Interviewer: We start with a minibinder against Ala-tRNA(Pro) hydrolase from Rhodospirillales.

The target sequence is: MNAPAQITPDALLALLKSRGYRCSTVTHPPLHTVAQSRARRGEIAGGHCKNLFLKDKKGALWLVVTLEDRPVNLKGLKGRIDSAHLSFAKPDLLLDALGVAPGSVTPLALINDSTHRVRLVLDKEMLERHDRLNFHPLTNTRTTTIDTSDLLDFFHLTGHRPRIVSLAFETGEKDGASPAGGLAADG

The starting design is: MKIRELKEENREEFKKEFGVTDEKLFEKAVDFIVETFDEDDIKSKEDFLGLLEQAKDHIANFVRRNR

Predicted starting complex, target first:
């Protein structure tokens, strides 16, 4: 892959199309609040995701991709991915590693991680429940819906081998259930 | 910088963004944020606000679960 240091959203979208990936992209206003983000979810099909850009005390960088309504227990996650103590990483580290601002964190930004500094973690249930997933294409004014198997091929293209782990420790109640009686689709 | 002090300066904005109207829920959310961020990384108010934006969905999930 011969991507520039900071690929543009349009260049990323062109790359996805050139690979023949099944994806579509909608444009919308920036989503500044949680309420705005939740309203958008009702308008776009497919799994809606959140992306946690974390660091651990040993300096490792992690990108954890899961469903938007899934609670994540960082202490429990530490044991599942064999990390040191996890915390959210600052925006300047995010920009340095992935070339995006807060509000635009996305696994599609792994195209910018040419030296493979970021370790990718994928929610097993997310991959099993949804044949399409939604992510920002390097900007918070667009949302790209991409076929899940094509997304996995994209990570192969960027050189990132995802660690696929269960994140059910917070939602380990029933198969397919969301926490505390909430519905996973709208959590 | 201390997260609890920064949270007081941002209290009303936080409550609006996450739909928090209960003081007990607000205090639980602050405790959760203390566990989620490394205070040693917060050198300015801008750092803290950036971390809140980074973690907005994570915090929103906590708030919904604990209503």
């Amino acid at each position: 892959m011969n991507a520039p240091a900071q690929i543009t959203p349009d260049a990323l979208l062109a790359l996805l199309k050139s690979r023949g990936y099944r994806c579509s992209t909608v444009t919308h206003p920036p989503l500044h609040t949680v309420a705005q983000s939740r309203a958008r979810r009702g308008e776009i099909a497919g799994g809606h995701c959140k992306n946690l850009f974390l660091k651990d005390k040993k300096g490792a960088l992690w990108l954890v991709v899961t469903l938007e309504d899934r609670p994540v227990n960082l202490k429990g996650l530490k044991g599942r991915i064999d990390s040191a103590h996890l915390s959210f990483a600052k925006p300047d580290l995010l920009l340095d590693a992935l070339g995006v601002a807060p509000g635009s964190v996305t696994p599609l930004a792994l195209i910018n991680d040419s030296t493979h500094r970021v370790r990718l973690v994928l929610d097993k249930e997310m991959l099993e429940r949804h044949d399409r997933l939604n992510f920002h294409p390097l900007t918070n004014t667009r949302t790209t819906t991409i076929d899940t198997s094509d997304l996995l091929d994209f990570f192969h293209l960027t050189g990132h081998r995802p660690r696929i782990v269960s994140l059910a420790f917070e939602t380990g109640e029933k198969d397919g259930a969301s926490p505390a009686g909430g519905l996973a689709a709208d959590g | 910088m201390k997260i609890r002090e920064l949270k007081e300066e941002n209290r009303e904005e936080f409550k609006k963004e996450f739909g928090v109207t209960d003081e007990k829920l607000f205090e639980k959310a602050v405790d959760f944020i203390v566990e989620t961020f490394d205070e040693d990384d917060i050198k300015s108010k801008e750092d803290f606000l950036g971390l809140l934006e980074q973690a907005k969905d994570h915090i929103a999930n906590f708030v919904r679960r604990n209503r």

How does it sit?

Designer: Mostly along its third helix, where Leu51, Ala55 and His58 gather around the target's Phe88. The binder's Thr36, in the second helix, makes a backbone hydrogen bond with that same residue. In the following loop, Asp38 and Asp41 form salt bridges with the target's Lys57 and Lys55, while the binder's Phe18 and Ala60 rest against the target's Val34. These structures and all the outcomes are computed, with nothing measured at the bench.

Interviewer: What happens with Phe18Met, in the first helix?

Designer: Predicted affinity falls. Phenylalanine lies against the target's Val34, whereas methionine finds no lasting partner. The binder also shifts, and its Lys56 loses a hydrogen bond to the backbone of the target's Leu31. The rigid ring may help hold the binder in position, so we keep it.

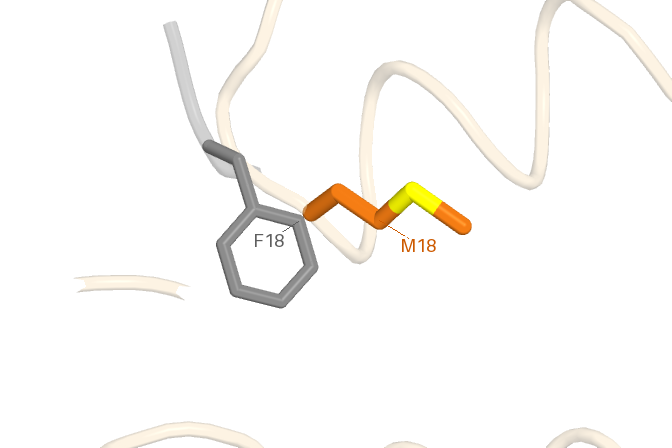
Phe18Met, with the old binder overlaid on the new pose and no target residue near enough to draw; close-ups show old side chains in gray, new ones in orange and target residues in blue. Dashes in these pictures mark polar contacts in a single prediction; the text follows the consensus of the predictions, so the two can differ.

Interviewer: And Asn61Val, in the third helix?

Designer: That candidate is predicted to bind better. Asparagine hydrogen-bonds to the target's Lys50 and touches Pro71. Valine gives up the bond but nestles against both Asp69 and Pro71, suggesting that a compact nonpolar group suits this target loop. The binder's Asp57 also stops crowding the target's similarly charged Glu68. This becomes the working design.

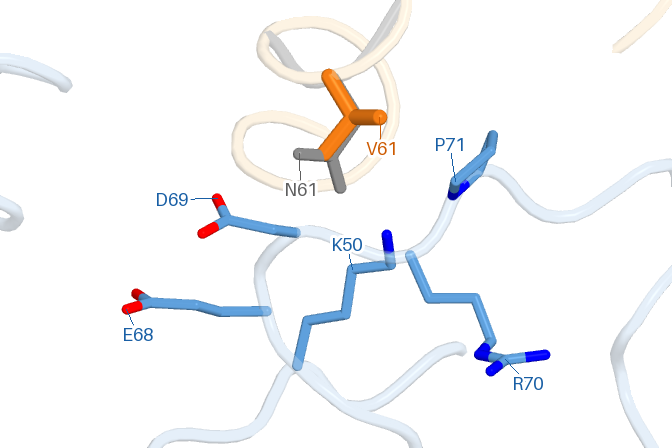
Asn61Val beside the target's Lys50, Glu68, Asp69, Arg70 and Pro71.

Interviewer: What about Thr36Ser together with Asp47Glu?

Designer: Predicted affinity rises, and both changes carry forward. Serine retains threonine's packing and backbone bond with the target's Phe88. In the third helix, the longer glutamate keeps aspartate's salt bridge to the target's Lys90, though it approaches the negative Asp92. The binder's Asp41 now pairs with Lys90 too. Better charge pairing may contribute, but neither change can take the credit alone.

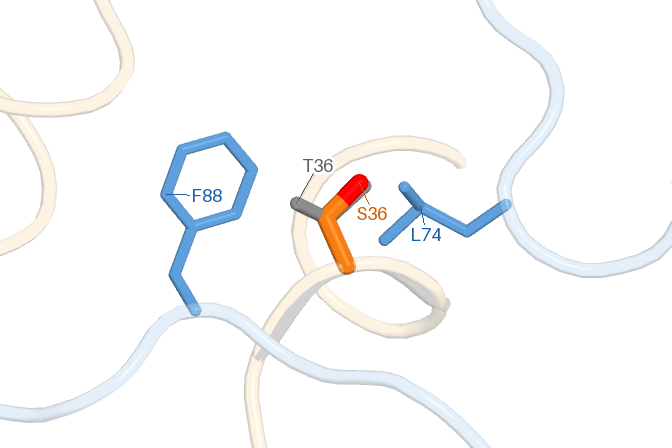
Thr36Ser with the target's Leu74 and Phe88.

Interviewer: How does Glu35Ile with Glu53Thr fare?

Designer: It is predicted to bind far worse, and no reliable pose emerges. In the working design, Glu35 in the second helix only grazes the target's Leu86, while Glu53 in the third lies against Pro102 and Gly103. Both replacements branch close to the backbone, which can strain a helix, but the contacts don't reveal the cause.

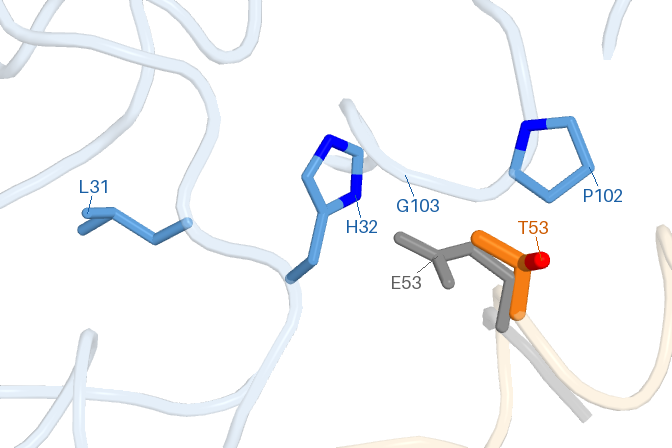
Glu53Thr near the target's Leu31, His32, Pro102 and Gly103.

Interviewer: Suppose the third helix takes Leu51Trp and Val61Leu.

Designer: Predicted affinity falls sharply. Tryptophan keeps leucine's contacts with the target's Phe88, Lys90 and Pro91 and adds hydrogen bonds to the backbone of Phe88 and Ala89. Leucine at 61 adds the target's Arg70 to valine's partners, while the binder's Asp41 loses its bridge to Lys90. The extra contacts don't explain the drop, though either larger side chain might fit awkwardly. We keep neither.

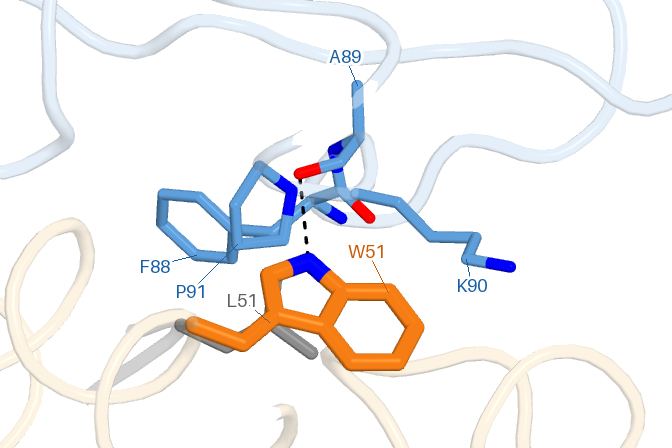
Leu51Trp with the target's Phe88, Ala89, Lys90 and Pro91.

Interviewer: And tyrosines, with Phe18Tyr and Leu51Tyr?

Designer: This pair is predicted to bind much worse, with no trustworthy placement. Phe18 ordinarily meets the target's Val34, and Leu51 the stretch around Phe88. Tyrosine brings a polar hydroxyl to both sites and extra bulk to 51. Both aromatic replacements at 51 hint at limited room, but each comes with another change.

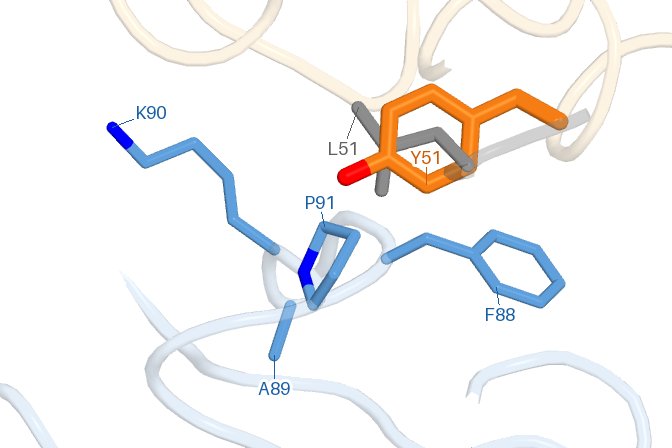
Leu51Tyr overlaid on the earlier design's pose, beside the target's Phe88, Ala89, Lys90 and Pro91.

Interviewer: What do Asp41Gly and Ala55Trp do?

Designer: Together they bring a large fall in predicted affinity. Glycine keeps the loop's backbone bond to the target's Lys90 but forfeits aspartate's bridges to Lys55 and Lys90. Where alanine touches just the target's Phe88, tryptophan also reaches Leu52, Phe53 and Leu54. Meanwhile the binder's Leu51 leaves Phe88 and its Glu47 leaves Lys90. Lost charge, crowding or both could be responsible, and the working design stands.

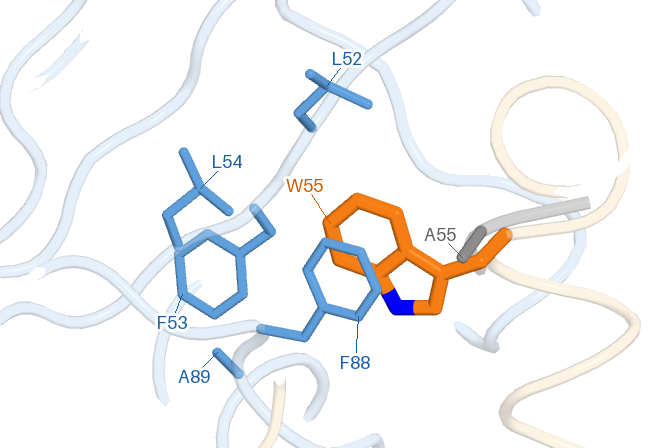
Ala55Trp among the target's Leu52, Phe53, Leu54, Phe88 and Ala89.

Interviewer: How about His58Asp, in the third helix?

Designer: Predicted affinity is about level. Histidine sits against the target's Val72 and Phe88. Aspartate keeps Phe88, loses Val72, and gains Leu52 and a salt bridge to Lys50. The bridge may merely repay the cost of putting a charge among nonpolar groups, and histidine stays.

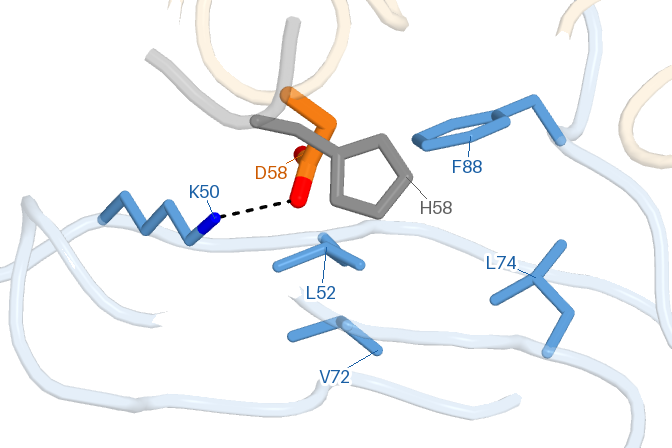
His58Asp with the target's Lys50, Leu52, Val72, Leu74 and Phe88.

Interviewer: What if Glu53Thr is paired with Asp57Ser?

Designer: The candidate is predicted to bind about as well, and isn't adopted. Threonine still touches the target's Pro102 but lets go of Gly103. Serine keeps aspartate's contact with the target's Lys50 without placing a negative charge near Glu68. Since threonine is tolerated here, Glu35Ile looks the likelier trouble in the earlier pair, though it never appears alone.

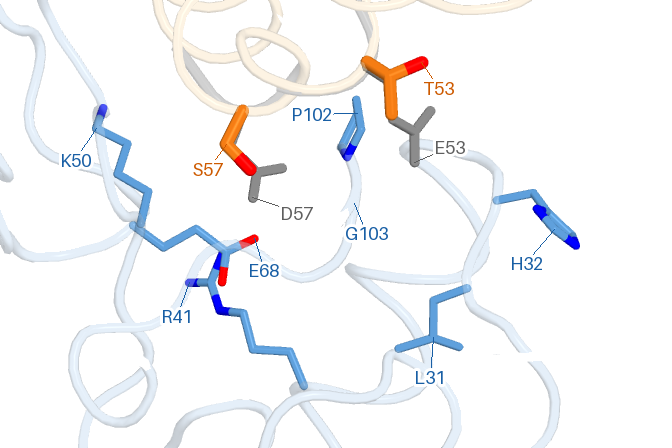
Glu53Thr and Asp57Ser, with target residues including Lys50, Glu68, Pro102 and Gly103.

Interviewer: And Phe18Met combined with Ala60Gly?

Designer: Predicted affinity falls steeply, and the pose becomes uncertain. Both original side chains touch the target's Val34. Methionine was already unfavorable by itself, and glycine removes alanine's methyl group while probably loosening the third helix. The pair may undermine that patch from both sides.

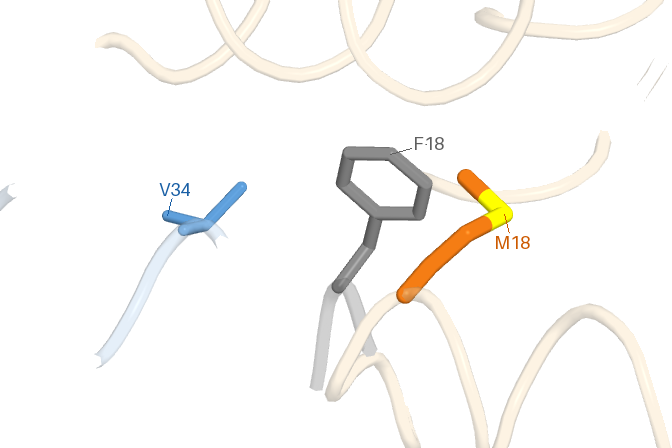
Phe18Met overlaid on the earlier design's pose, with the target's Val34.

Interviewer: Near the end of that helix, what does Arg64Lys do?

Designer: It leaves predicted affinity essentially unchanged. Arginine bridges to the target's Glu68 and Asp69 but also sits near the positive Arg38. Lysine makes no persistent contact, so attraction and repulsion may disappear together. Arginine remains.

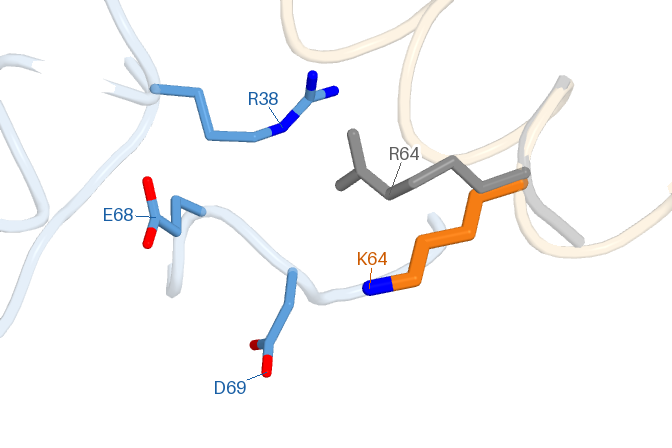
Arg64Lys near the target's Arg38, Glu68 and Asp69.

Interviewer: Back in the loop, how does Asp38Tyr turn out?

Designer: It is predicted to bind worse. Tyrosine leans on the target's Lys57 but cannot replace aspartate's salt bridge, and the binder's Asp41 loses its bridge to Lys90. This lysine-rich edge seems to prefer a negative charge to a ring, so aspartate stays.

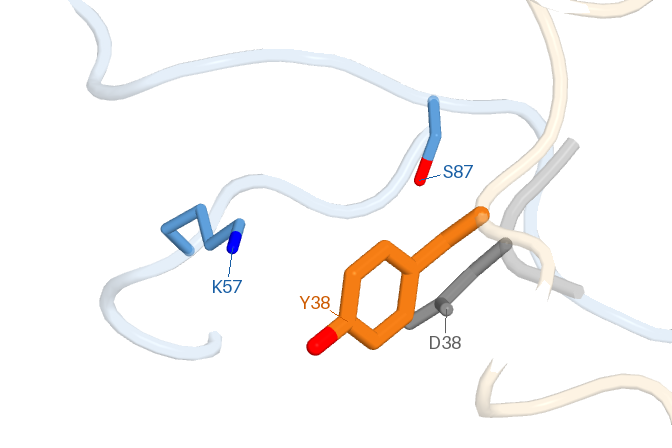
Asp38Tyr beside the target's Lys57 and Ser87.

Interviewer: And its neighbor, with Phe37Met?

Designer: Predicted affinity hardly moves. Phenylalanine rests on the target's Phe88, while methionine only brushes Ser87. That ring contact appears dispensable, perhaps because other binder residues still surround Phe88. The working design stays as it is.

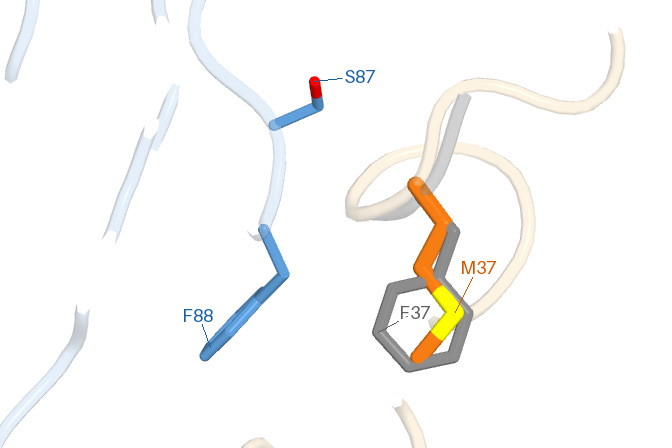
Phe37Met with the target's Ser87 and Phe88.

Interviewer: What comes of Glu13Phe with Gln54Met?

Designer: Predicted affinity rises. Position 13, in the first helix, has no stable target contact either way. In the third helix, Gln54 hydrogen-bonds to the backbone of the target's Ala89 and touches Leu94 and Pro102. Methionine drops that bond but spreads across Phe53, Ala89, Lys90, Pro91, Leu94 and Pro102, a largely nonpolar pocket. That plausibly explains the gain, even as the binder's Asp41 loses its Lys90 bridge, though Phe13 could help indirectly. Both enter the working design.

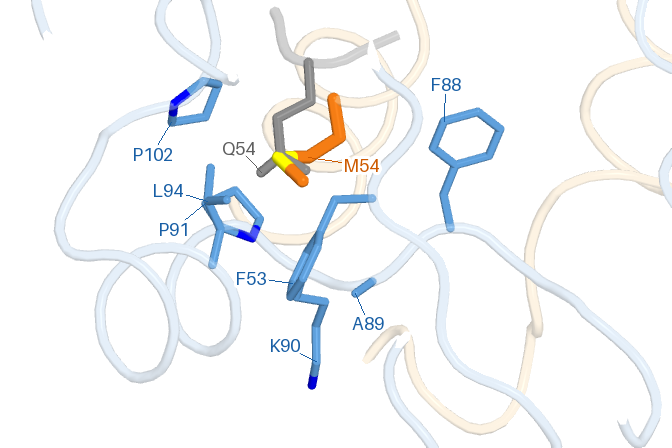
Gln54Met among target residues including Phe53, Ala89, Pro91, Leu94 and Pro102.

Interviewer: How about Phe37Ile with Glu47Asp?

Designer: There is little difference in predicted affinity, and neither is kept. Isoleucine, like methionine, trades the target's Phe88 for a glancing touch on Ser87. Aspartate preserves glutamate's packing and salt bridge with the target's Lys90, so either acid seems able to serve.

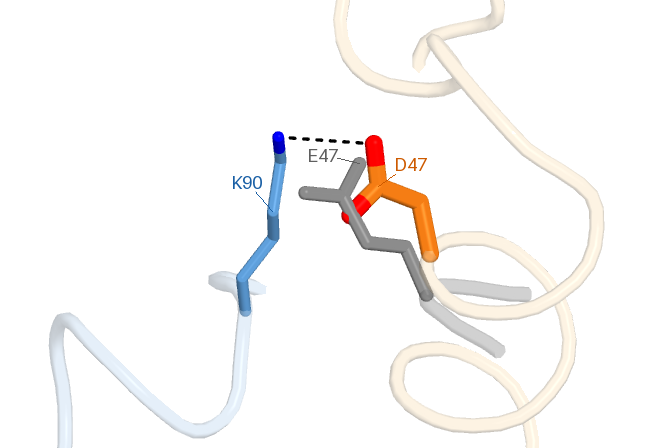
Glu47Asp with the target's Lys90.

Interviewer: And Glu53Lys with Ala60Pro?

Designer: That candidate is predicted to bind far worse, with no dependable pose. Glu53 by now scarcely reaches the target's Pro102, while Ala60 sits against Val34. Proline lacks the backbone hydrogen a helix needs, making it the stronger suspect, but the charge reversal at 53 can't be excluded.

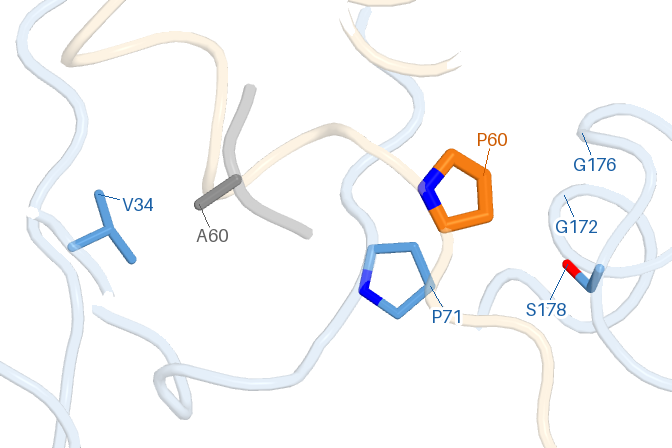
Ala60Pro overlaid on the earlier design's pose, with target residues including Val34 and Pro71.

Interviewer: Which design comes out best overall?

Designer: The one carrying Glu13Phe, Thr36Ser, Asp47Glu, Gln54Met and Asn61Val. It is predicted to bind far better than the start, and its interface is modelled with confidence.

Its sequence is: MKIRELKEENREFFKKEFGVTDEKLFEKAVDFIVESFDEDDIKSKEEFLGLLEMAKDHIAVFVRRNR

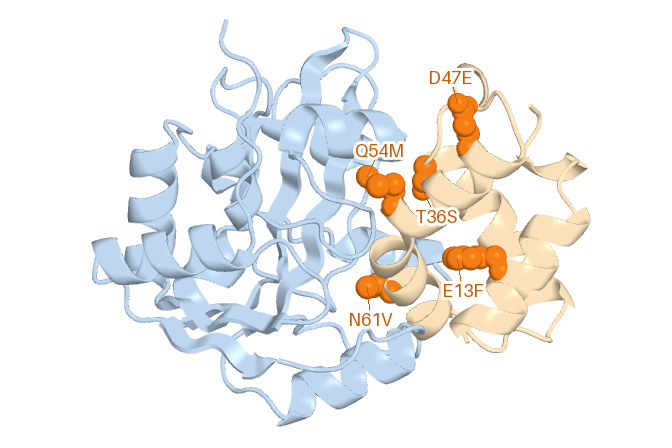
The whole final complex, with the target in pale blue, the binder in pale orange and side chains that differ from the start as orange spheres.

Interviewer: So what does this target want from a binder?

Designer: The predictions favor a helix with well-fitted nonpolar side chains. That means methionine at binder position 54 for the pocket by the target's Leu94 and Pro102, valine at 61 against Pro71, and Leu51 and Ala55 around Phe88. The binder's Phe18 and Ala60 cover the target's Val34, and its Ser36 keeps the backbone bond to Phe88. At the edge, the predictions favor acids at 38, 41 and 47, facing the target's Lys57, Lys55 and Lys90. Binder positions 37, 58 and 64 tolerate the alternatives tried.

They argue against replacing Phe18 with methionine or Asp38 with tyrosine. More tentatively, since the evidence comes from paired changes, they discourage large rings at 51 or 55, leucine at 61, isoleucine at 35, and glycine at 41, along with glycine or proline at 60.